# Recognition of SecB by an antibody Fv

A phenylalanine on a strand near the amino terminus marked this site, which also took in neighbouring loops and a largely nonpolar helical surface. The target was the protein-export protein SecB from Burkholderiales, and the binder was an antibody Fv. All structures and effects on binding described here were computed, not measured.

Target sequence: MSDDLTPVFQIQRVYLKDLSLEQPNSPAILTSQEQPSVDIQLGVGMEQVADGVVEVTVTATVTTKLQDKTVFLVEAKQAGIFEIRNLPEDQMGAVVGIACPQIVYPYLRGNVADVIQRAGFPPVHLAEINFQAMYEQQQAAAQ

Starting Fv: VH: EVKLVESGPELKKPGETVKISCKASGFTFTDYTINWVKQAPGKGLKWMGWIMTIVGAPTYADDFKGRFAFSLETSASTAYLQINNLKNEDTATYFCARSEIVDFGMEYWGQGTTLTVSS VL: DIVMTQAPATLSVTPGDRVSLSCRASQSVKYFLYWYQQKSHESPRLLLKYVKQLVSGIPSRFSGSGSGSDFTLTINSVEPEDVGMYYCQNGKFLSSTFGGGTKLEIK

This is the structural model for those sequences.
């Protein structure tokens, strides 16, 4: 029925869109007893799929190195497809930039930890992310 | 019947921690948000924030970023409000209330939990 | 945050009076404006959604009007049971705030 003023928010799908693992210096690098450094890069993206339907993707890139040689590299993209209607533009931005990534991120954390463990390393657990703070910081920088 | 039942009254001293529960029934718990609202004695309503029940993702109003934590026990359809390092100004009634993820109209409210913080 | 300002702070009326309560937002909230009633020692009760949409079970003597940043709750003929506090709420995402309230009392 027409709830013309009522906001709509529906999760259509949450899925693993892309997953890659590389160990380019195995097996030789695995003989080292040195502690590797870990670098984690996170990104949030959005793509309109149809009228009122968007895909939000959270990407994690985890790189471990010993002195400039990569031990492993994991890139994972977790996506969610959302139907969102009857929201003003400013609220739409916040829902897409905060609520949608918050829903997607726990799945990404699970997948990243799992693939690193399957690669033969202790799992790397991505930290909790304050997407509200991240969004607010991005809004301030764009002014 | 949609119901939100909060835990009973609390009497605490400054510096202590309190954890207030809000048990939900009559709806699919993971489809909504749970809001927390503070009302100091003789004062108006103050929105503290909300938590998305599908993933346990909290959002806090500016005045409640710090000593306050929202959490869930999904298997028990229960939301929690924890207040750390209690202060006298935390004396209030605390309500939980249900809303939609993108609609903050709160049609269903708990009965409120009275917290008294005194030395 | 969007500041919600309600006036008057207290309104003393006689049963049968038509009364109007004001709510002003510091920025436009478009139609994301909600009204609540709170009787003494009770939880708040949602009266109106989206400025003027009456919630099921709420008496038709309650109505809402306004848009953008200026809103009014009207009680067409006040009844003794209407005594209590009335709050407006900005229901926009991430800026949800309540007004300071209007106390309705019987003379």
């Amino acid at each position: 029925m027409s709830d013309d003023l009522t906001p709509v928010f529906q999760i259509q799908r949450v899925y693993l869109k892309d997953l890659s693992l590389e160990q380019p210096n195995s097996p030789a690098i695995l003989t080292s007893q040195e502690q590797p450094s870990v670098d984690i890069q996170l990104g949030v993206g959005m793509e309109q799929v149809a009228d009122g339907v968007v895909e939000v993707t959270v990407t994690a890139t985890v790189t471990t190195k010993l002195q400039d040689k990569t031990v492993f590299l994991v890139e994972a993209k977790q996506a969610g497809i959302f139907e969102i209607r009857n929201l003003p533009e400013d609220q739409m931005g916040a829902v897409v930039g905060i609520a949608c990534p918050q829903i997607v991120y726990p799945y990404l954390r699970g997948n990243v930890a799992d693939v690193i463990q399957r690669a033969g390393f202790p799992p790397v657990h991505l930290a909790e992310i304050n997407f509200q703070a991240m969004y607010e910081q991005q809004q301030a920088a764009a002014q | 019947e949609v119901k939100l039942v909060e835990s009973g009254p609390e009497l605490k001293k400054p510096g202590e921690t309190v954890k207030i529960s809000c048990k939900a029934s009559g709806f699919t718990f993971t489809d909504y948000t749970i809001n927390w609202v503070k009302q100091a004695p003789g004062k108006g309503l103050k929105w503290m924030g909300w938590i998305m029940t599908i993933v346990g993702a909290p959002t806090y109003a500016d005045d409640f970023k710090g000593r306050f934590a929202f959490s869930l026990e999904t298997s028990a359809s229960t939301a929690y409000l924890q207040i750390n390092n209690l202060k006298n100004e935390d004396t209030a009634t605390y309500f939980c209330a249900r809303s939609e993820i993108v609609d903050f109209g709160m049609e269903y409210w708990g009965q409120g939990t009275t917290l008294t913080v005194s030395s | 945050d969007i500041v919600m300002t309600q006036a008057p702070a207290t309104l003393s009326v006689t049963p049968g009076d038509r009364v109007s309560l004001s709510c002003r937002a510091s920025q436009s909230v478009k139609y994301f404006l909600y009204w609540y009633q709170q009787k003494s020692h009770e939880s708040p009760r949602l009266l109106l959604k989206y400025v003027k949409q009456l919630v099921s079970g709420i008496p038709s003597r309650f109505s809402g009007s306004g848009s953008g940043s200026d809103f009014t709750l009207t009680i067409n003929s006040v009844e003794p049971e209407d005594v209590g506090m009335y709050y407006c709420q900005n229901g926009k995402f991430l800026s949800s705030t309540f007004g300071g309230g209007t106390k309705l009392e019987i003379k």

The prefixes H: and L: denote the binder's heavy and light chains, and unprefixed residues belong to SecB. Numbering is sequential along each chain and follows no antibody scheme.

## Heavy-chain loops at the strand and helices

The first mutant carried H:I101L in CDR-H3, where the isoleucine had rested against Phe9 of the strand. Predicted binding went down, and H:Ile101 stayed. The mutant could not be placed reliably on SecB, so no contacts explained the loss. Since the swap only moved a branch of the side chain, shape may have mattered here.

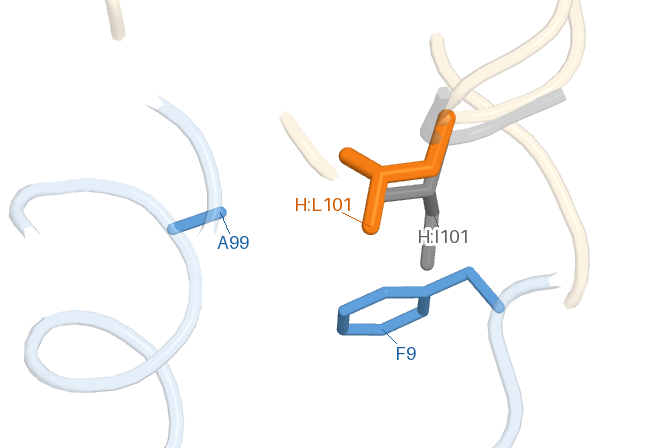
The H:I101L swap is shown near Phe9 and Ala99, with the old side chain gray, the new one orange and target residues blue. Only one of the repeated predictions is pictured each time, with dashes for its possible hydrogen bonds; the text counts only contacts that most of the models share.

In CDR-H2, H:P58F replaced a proline that only grazed Gln102. With this swap, the Fv ranked far below the starting design in predicted binding, and the proline was retained. Again no dependable arrangement of the complex emerged. The loop may have needed proline's rigidity or lacked room for an aromatic ring.

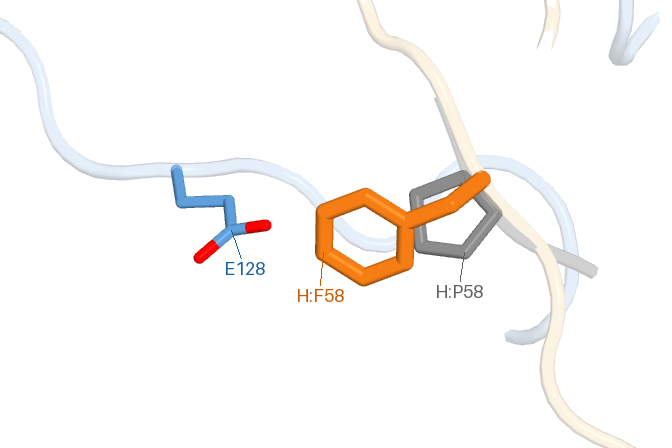
The H:P58F swap is shown with Glu128.

Next door, H:T59I changed a threonine that lightly touched Gln102 and Gln132. This mutant's computed binding was far stronger, and it became the best design so far. H:Ile59 packed against Ile98 and Gln132, suggesting that a larger nonpolar side chain filled space the threonine had left open. Backbone hydrogen bonds also appeared from H:Tyr60 to Gln132 and from L:Phe93 to Gln91, although H:Asp62 came close to the like charge of Glu136.

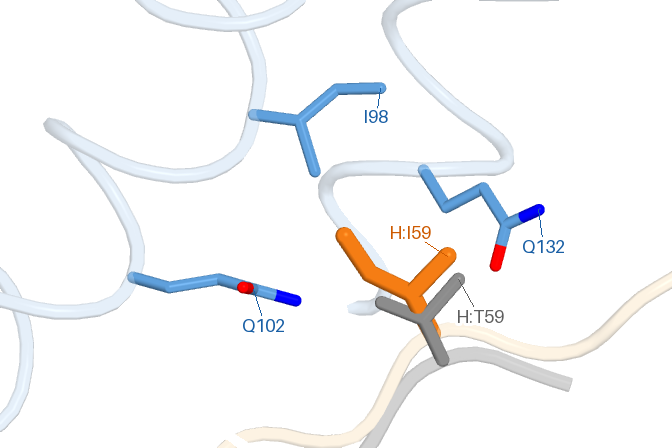
The H:T59I swap is shown with Ile98, Gln102 and Gln132.

H:I59A then shortened the isoleucine that lay against Ile98 and Gln132. Modelled binding fell, so the isoleucine was kept. Alanine scarcely reached Gln132, and L:Leu94 lost a contact with Tyr135. Together with the threonine result, this implied that the position needed enough nonpolar bulk to reach the target.

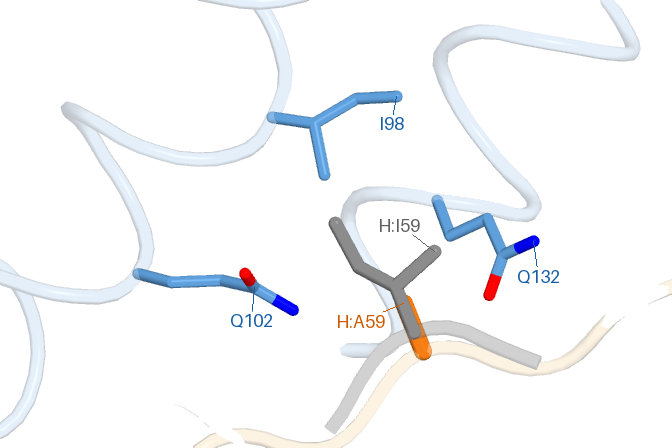
The H:I59A swap is shown with Ile98, Gln102 and Gln132.

## The rim near Leu5, Ile11 and Gln91

In CDR-L1, L:Y31F removed the hydroxyl from a tyrosine that leaned on Leu5. With this swap, the Fv was predicted to rank below the best design so far, and tyrosine stayed. Phenylalanine still met Leu5, so packing did not explain the decline. A polar group may have helped, since the tyrosine had formed a hydrogen bond to the Asn86 backbone in the starting design.

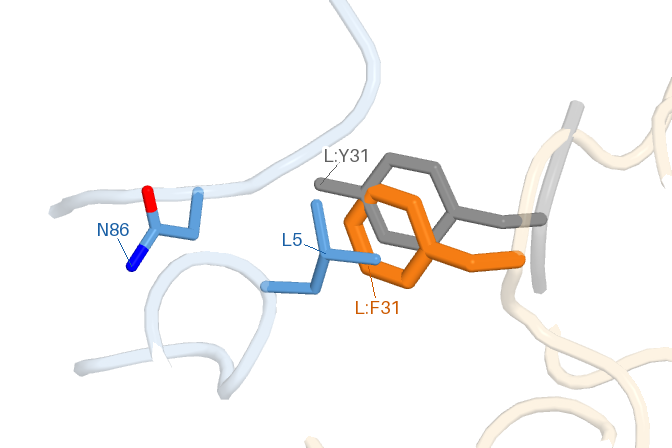
The L:Y31F swap is shown with Leu5 and Asn86.

The next mutant combined L:Y31H with L:K92L in CDR-L3, replacing the tyrosine on Leu5 and a lysine lying against Gln91. Its expected binding was on par with the best design so far, and neither swap was adopted. Histidine kept the Leu5 contact and added a hydrogen bond to that residue's backbone, while leucine packed against Gln91. Both may have been adequate substitutes, but their effects could not be separated.

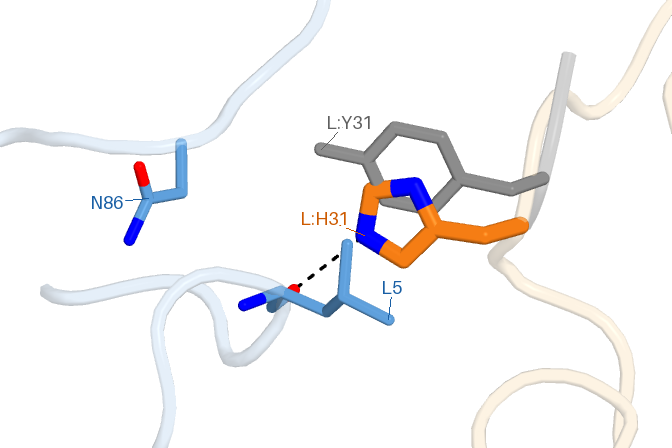
The L:Y31H swap is shown with Leu5 and Asn86.

H:I54R placed a charge in CDR-H2, where isoleucine had brushed Ile11 and Ile103. Predicted binding stayed about level, and the swap was set aside. Arginine settled against Ile11, perhaps using its aliphatic stem while its charged tip remained in solvent.

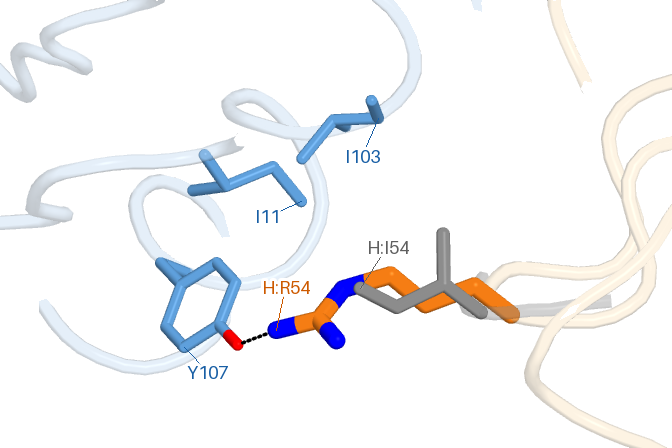
The H:I54R swap is shown with Ile11, Ile103 and Tyr107.

L:K92G removed the lysine side chain that lay along Gln91. With glycine there, the Fv ranked above the best design so far in computed binding and took its place. Glycine hardly touched Gln91, but L:Phe32 gained packing on that residue and H:Val55 on Gln102, while H:Met52 lost contact with Ile103. The benefit therefore seemed indirect, possibly a small resettling of the Fv.

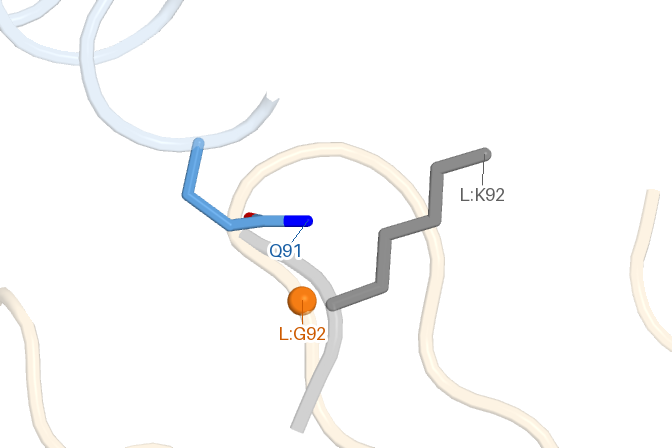
The L:K92G swap is shown with Gln91.

## Within the light-chain loops

L:V29G in CDR-L1 and L:V51A in CDR-L2 together trimmed valines that had no consistent contact with SecB. This mutant's predicted binding was stronger than that of the best design so far, and both swaps were carried forward. Neither new residue engaged the target. L:Tyr31 lost its Leu5 packing and its hydrogen bond to the Asn86 backbone, and L:Phe32 lost its packing on Gln91. The contacts thus left the gain unexplained. Altered loop shape was plausible, but neither swap could be credited alone.

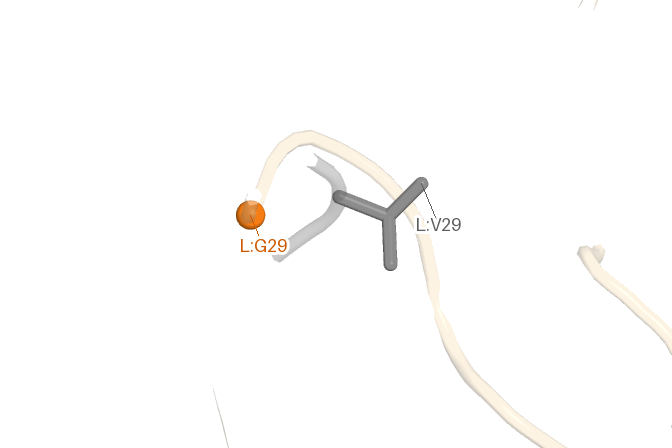
The L:V29G swap is shown, with no target residue close enough to be drawn.

In CDR-L3, L:L94N replaced a leucine nestled among Ala94, Ile98, Gln132 and Tyr135. Computed binding held about steady, and leucine was retained. Asparagine only skimmed Ala94, Ile98, Tyr135 and Glu136, and H:Val55 lost its packing on Gln102. The leucine apparently contributed less than its broad contact suggested.

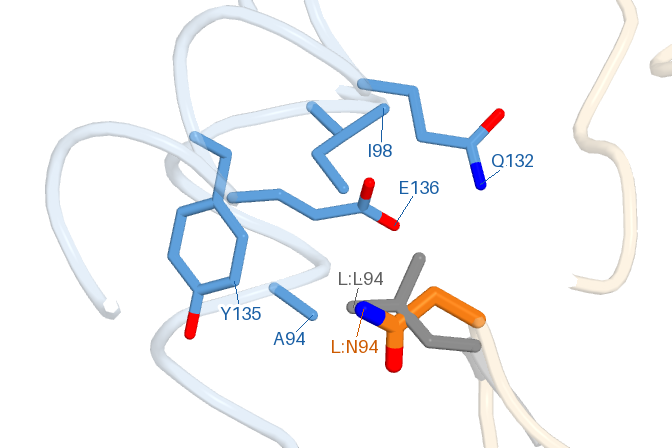
The L:L94N swap is shown with Ala94, Ile98, Gln132, Tyr135 and Glu136.

L:Y31F was then made in the updated design, where the tyrosine merely grazed Pro88. With this swap, the Fv was expected to rank alongside the best design so far, which stood unchanged. Phenylalanine made the same faint contact. The hydroxyl probably no longer mattered once this residue had disengaged from Leu5 and Asn86, an example of how the cost of a swap can depend on its surroundings.

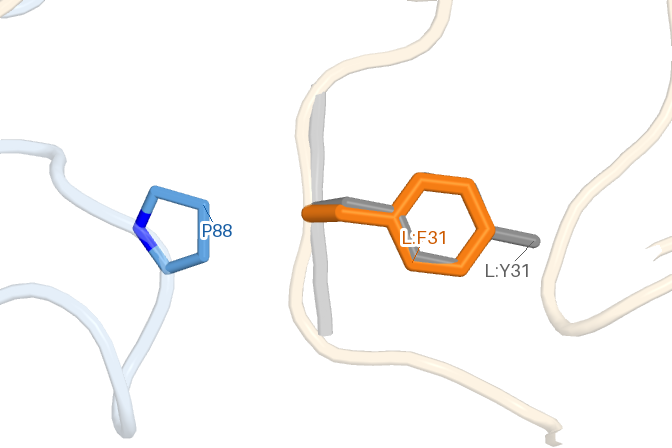
The L:Y31F swap is shown with Pro88.

## The helical face from Gln91 to Gln102

H:M52G and L:L94N together changed the CDR-H2 methionine lying across Ala99 and Gln102 and the leucine among Ala94, Ile98, Gln132 and Tyr135. This mutant's modelled binding was far weaker than that of the best design so far, and it was dropped. Glycine made no lasting contact, and asparagine only brushed Ala94, Ile98, Tyr135 and Glu136. Because L:L94N alone had been tolerated, the missing methionine was the likelier cause.

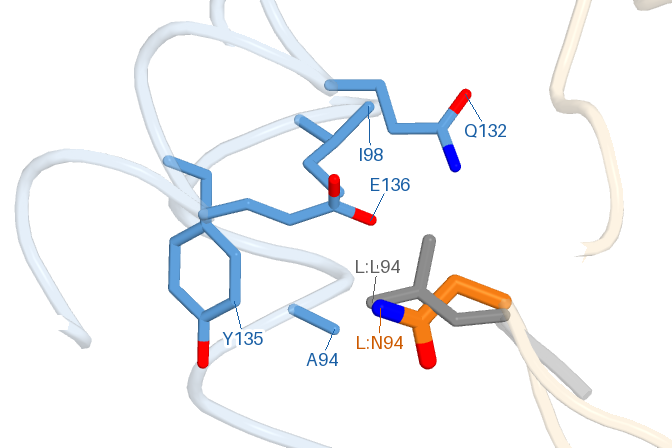
The L:L94N swap of this pair is shown with Ala94, Ile98, Gln132, Tyr135 and Glu136.

L:G92D added an acidic side chain where glycine had barely reached Gln91. Predicted binding changed little, and glycine stayed. Aspartate formed a hydrogen bond to Gln91, but that bond may only have repaid the cost of displacing water from the polar groups.

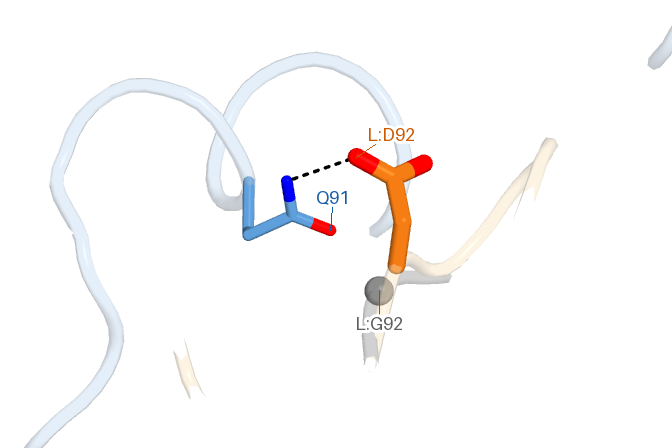
The L:G92D swap is shown with Gln91.

Another mutant paired H:M52G with L:Y31F, altering the methionine on Ala99 and Gln102 and the tyrosine at the edge of Pro88. With both swaps, the Fv ranked below the best design so far in predicted binding, and neither was kept. Glycine had no stable contact, while phenylalanine still grazed Pro88. As L:Y31F had been neutral in this background, the loss again pointed to the methionine.

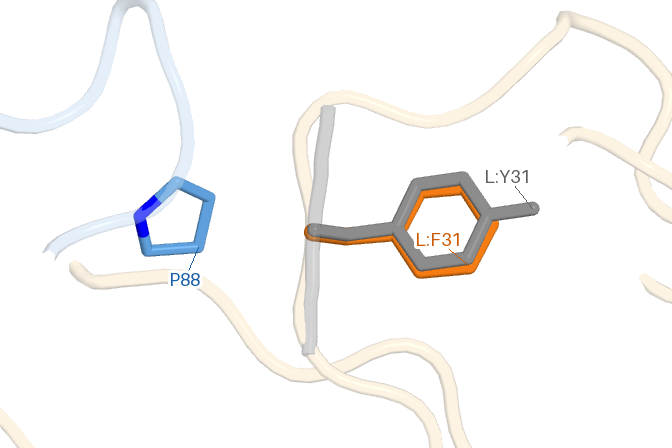
The L:Y31F swap of this pair is shown with Pro88.

H:M52G was also made alone, removing the side chain that covered Ala99 and Gln102. Its computed binding was far weaker than that of the best design so far, and methionine was retained. Glycine again failed to engage SecB, so the likely cause was lost packing on the helix, perhaps with a loosened loop. The contacts did not explain why the loss had been milder alongside L:Y31F.

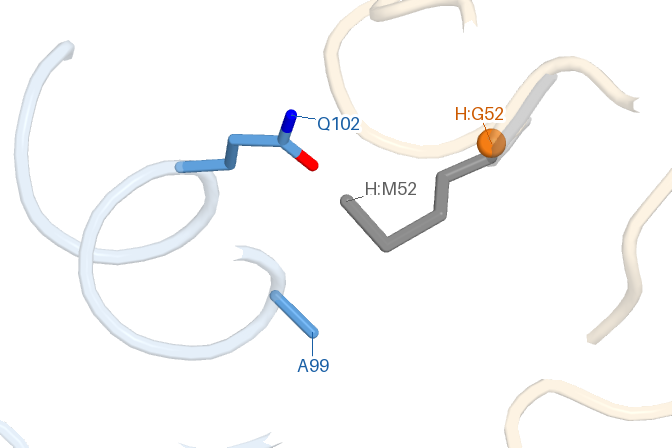
The H:M52G swap is shown with Ala99 and Gln102.

## The interface as a whole

The best design overall carried H:T59I, L:V29G, L:V51A and L:K92G. Its predicted binding was far better than that of the starting Fv, and its interface was modelled with confidence.

Final Fv: VH: EVKLVESGPELKKPGETVKISCKASGFTFTDYTINWVKQAPGKGLKWMGWIMTIVGAPIYADDFKGRFAFSLETSASTAYLQINNLKNEDTATYFCARSEIVDFGMEYWGQGTTLTVSS VL: DIVMTQAPATLSVTPGDRVSLSCRASQSGKYFLYWYQQKSHESPRLLLKYAKQLVSGIPSRFSGSGSGSDFTLTINSVEPEDVGMYYCQNGGFLSSTFGGGTKLEIK

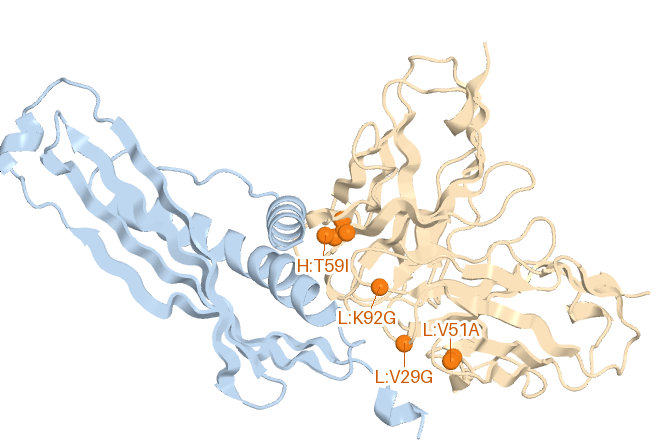
The final complex is shown with SecB pale blue, the Fv pale orange and the side chains that differ from the start as orange spheres.

The predictions favored substantial nonpolar side chains against the SecB helices, most clearly H:Met52 on Ala99 and Gln102, and H:Ile59 against Gln132. At Phe9, they preferred the β-branched H:Ile101 to leucine. Other modelled contacts were never tested by a swap: H:Val102 lay against Pro7, Val8, Phe9, Leu87 and Val95, L:Phe93 covered Ala94, Val95, Ile98 and Ala99, and H:Lys65 formed a salt bridge with Glu136.

In the light chain, the predictions favored the small L:Gly92 over lysine, with aspartate about as good, and L:Gly29 and L:Ala51 as a pair. H:Ile54, L:Leu94 and, in the final background, L:Tyr31 tolerated the replacements tried, and an added hydrogen bond did not ensure a gain. The changes to avoid were an aromatic ring in place of H:Pro58, altered branching at H:Ile101, and loss of bulk from H:Met52 or H:Ile59.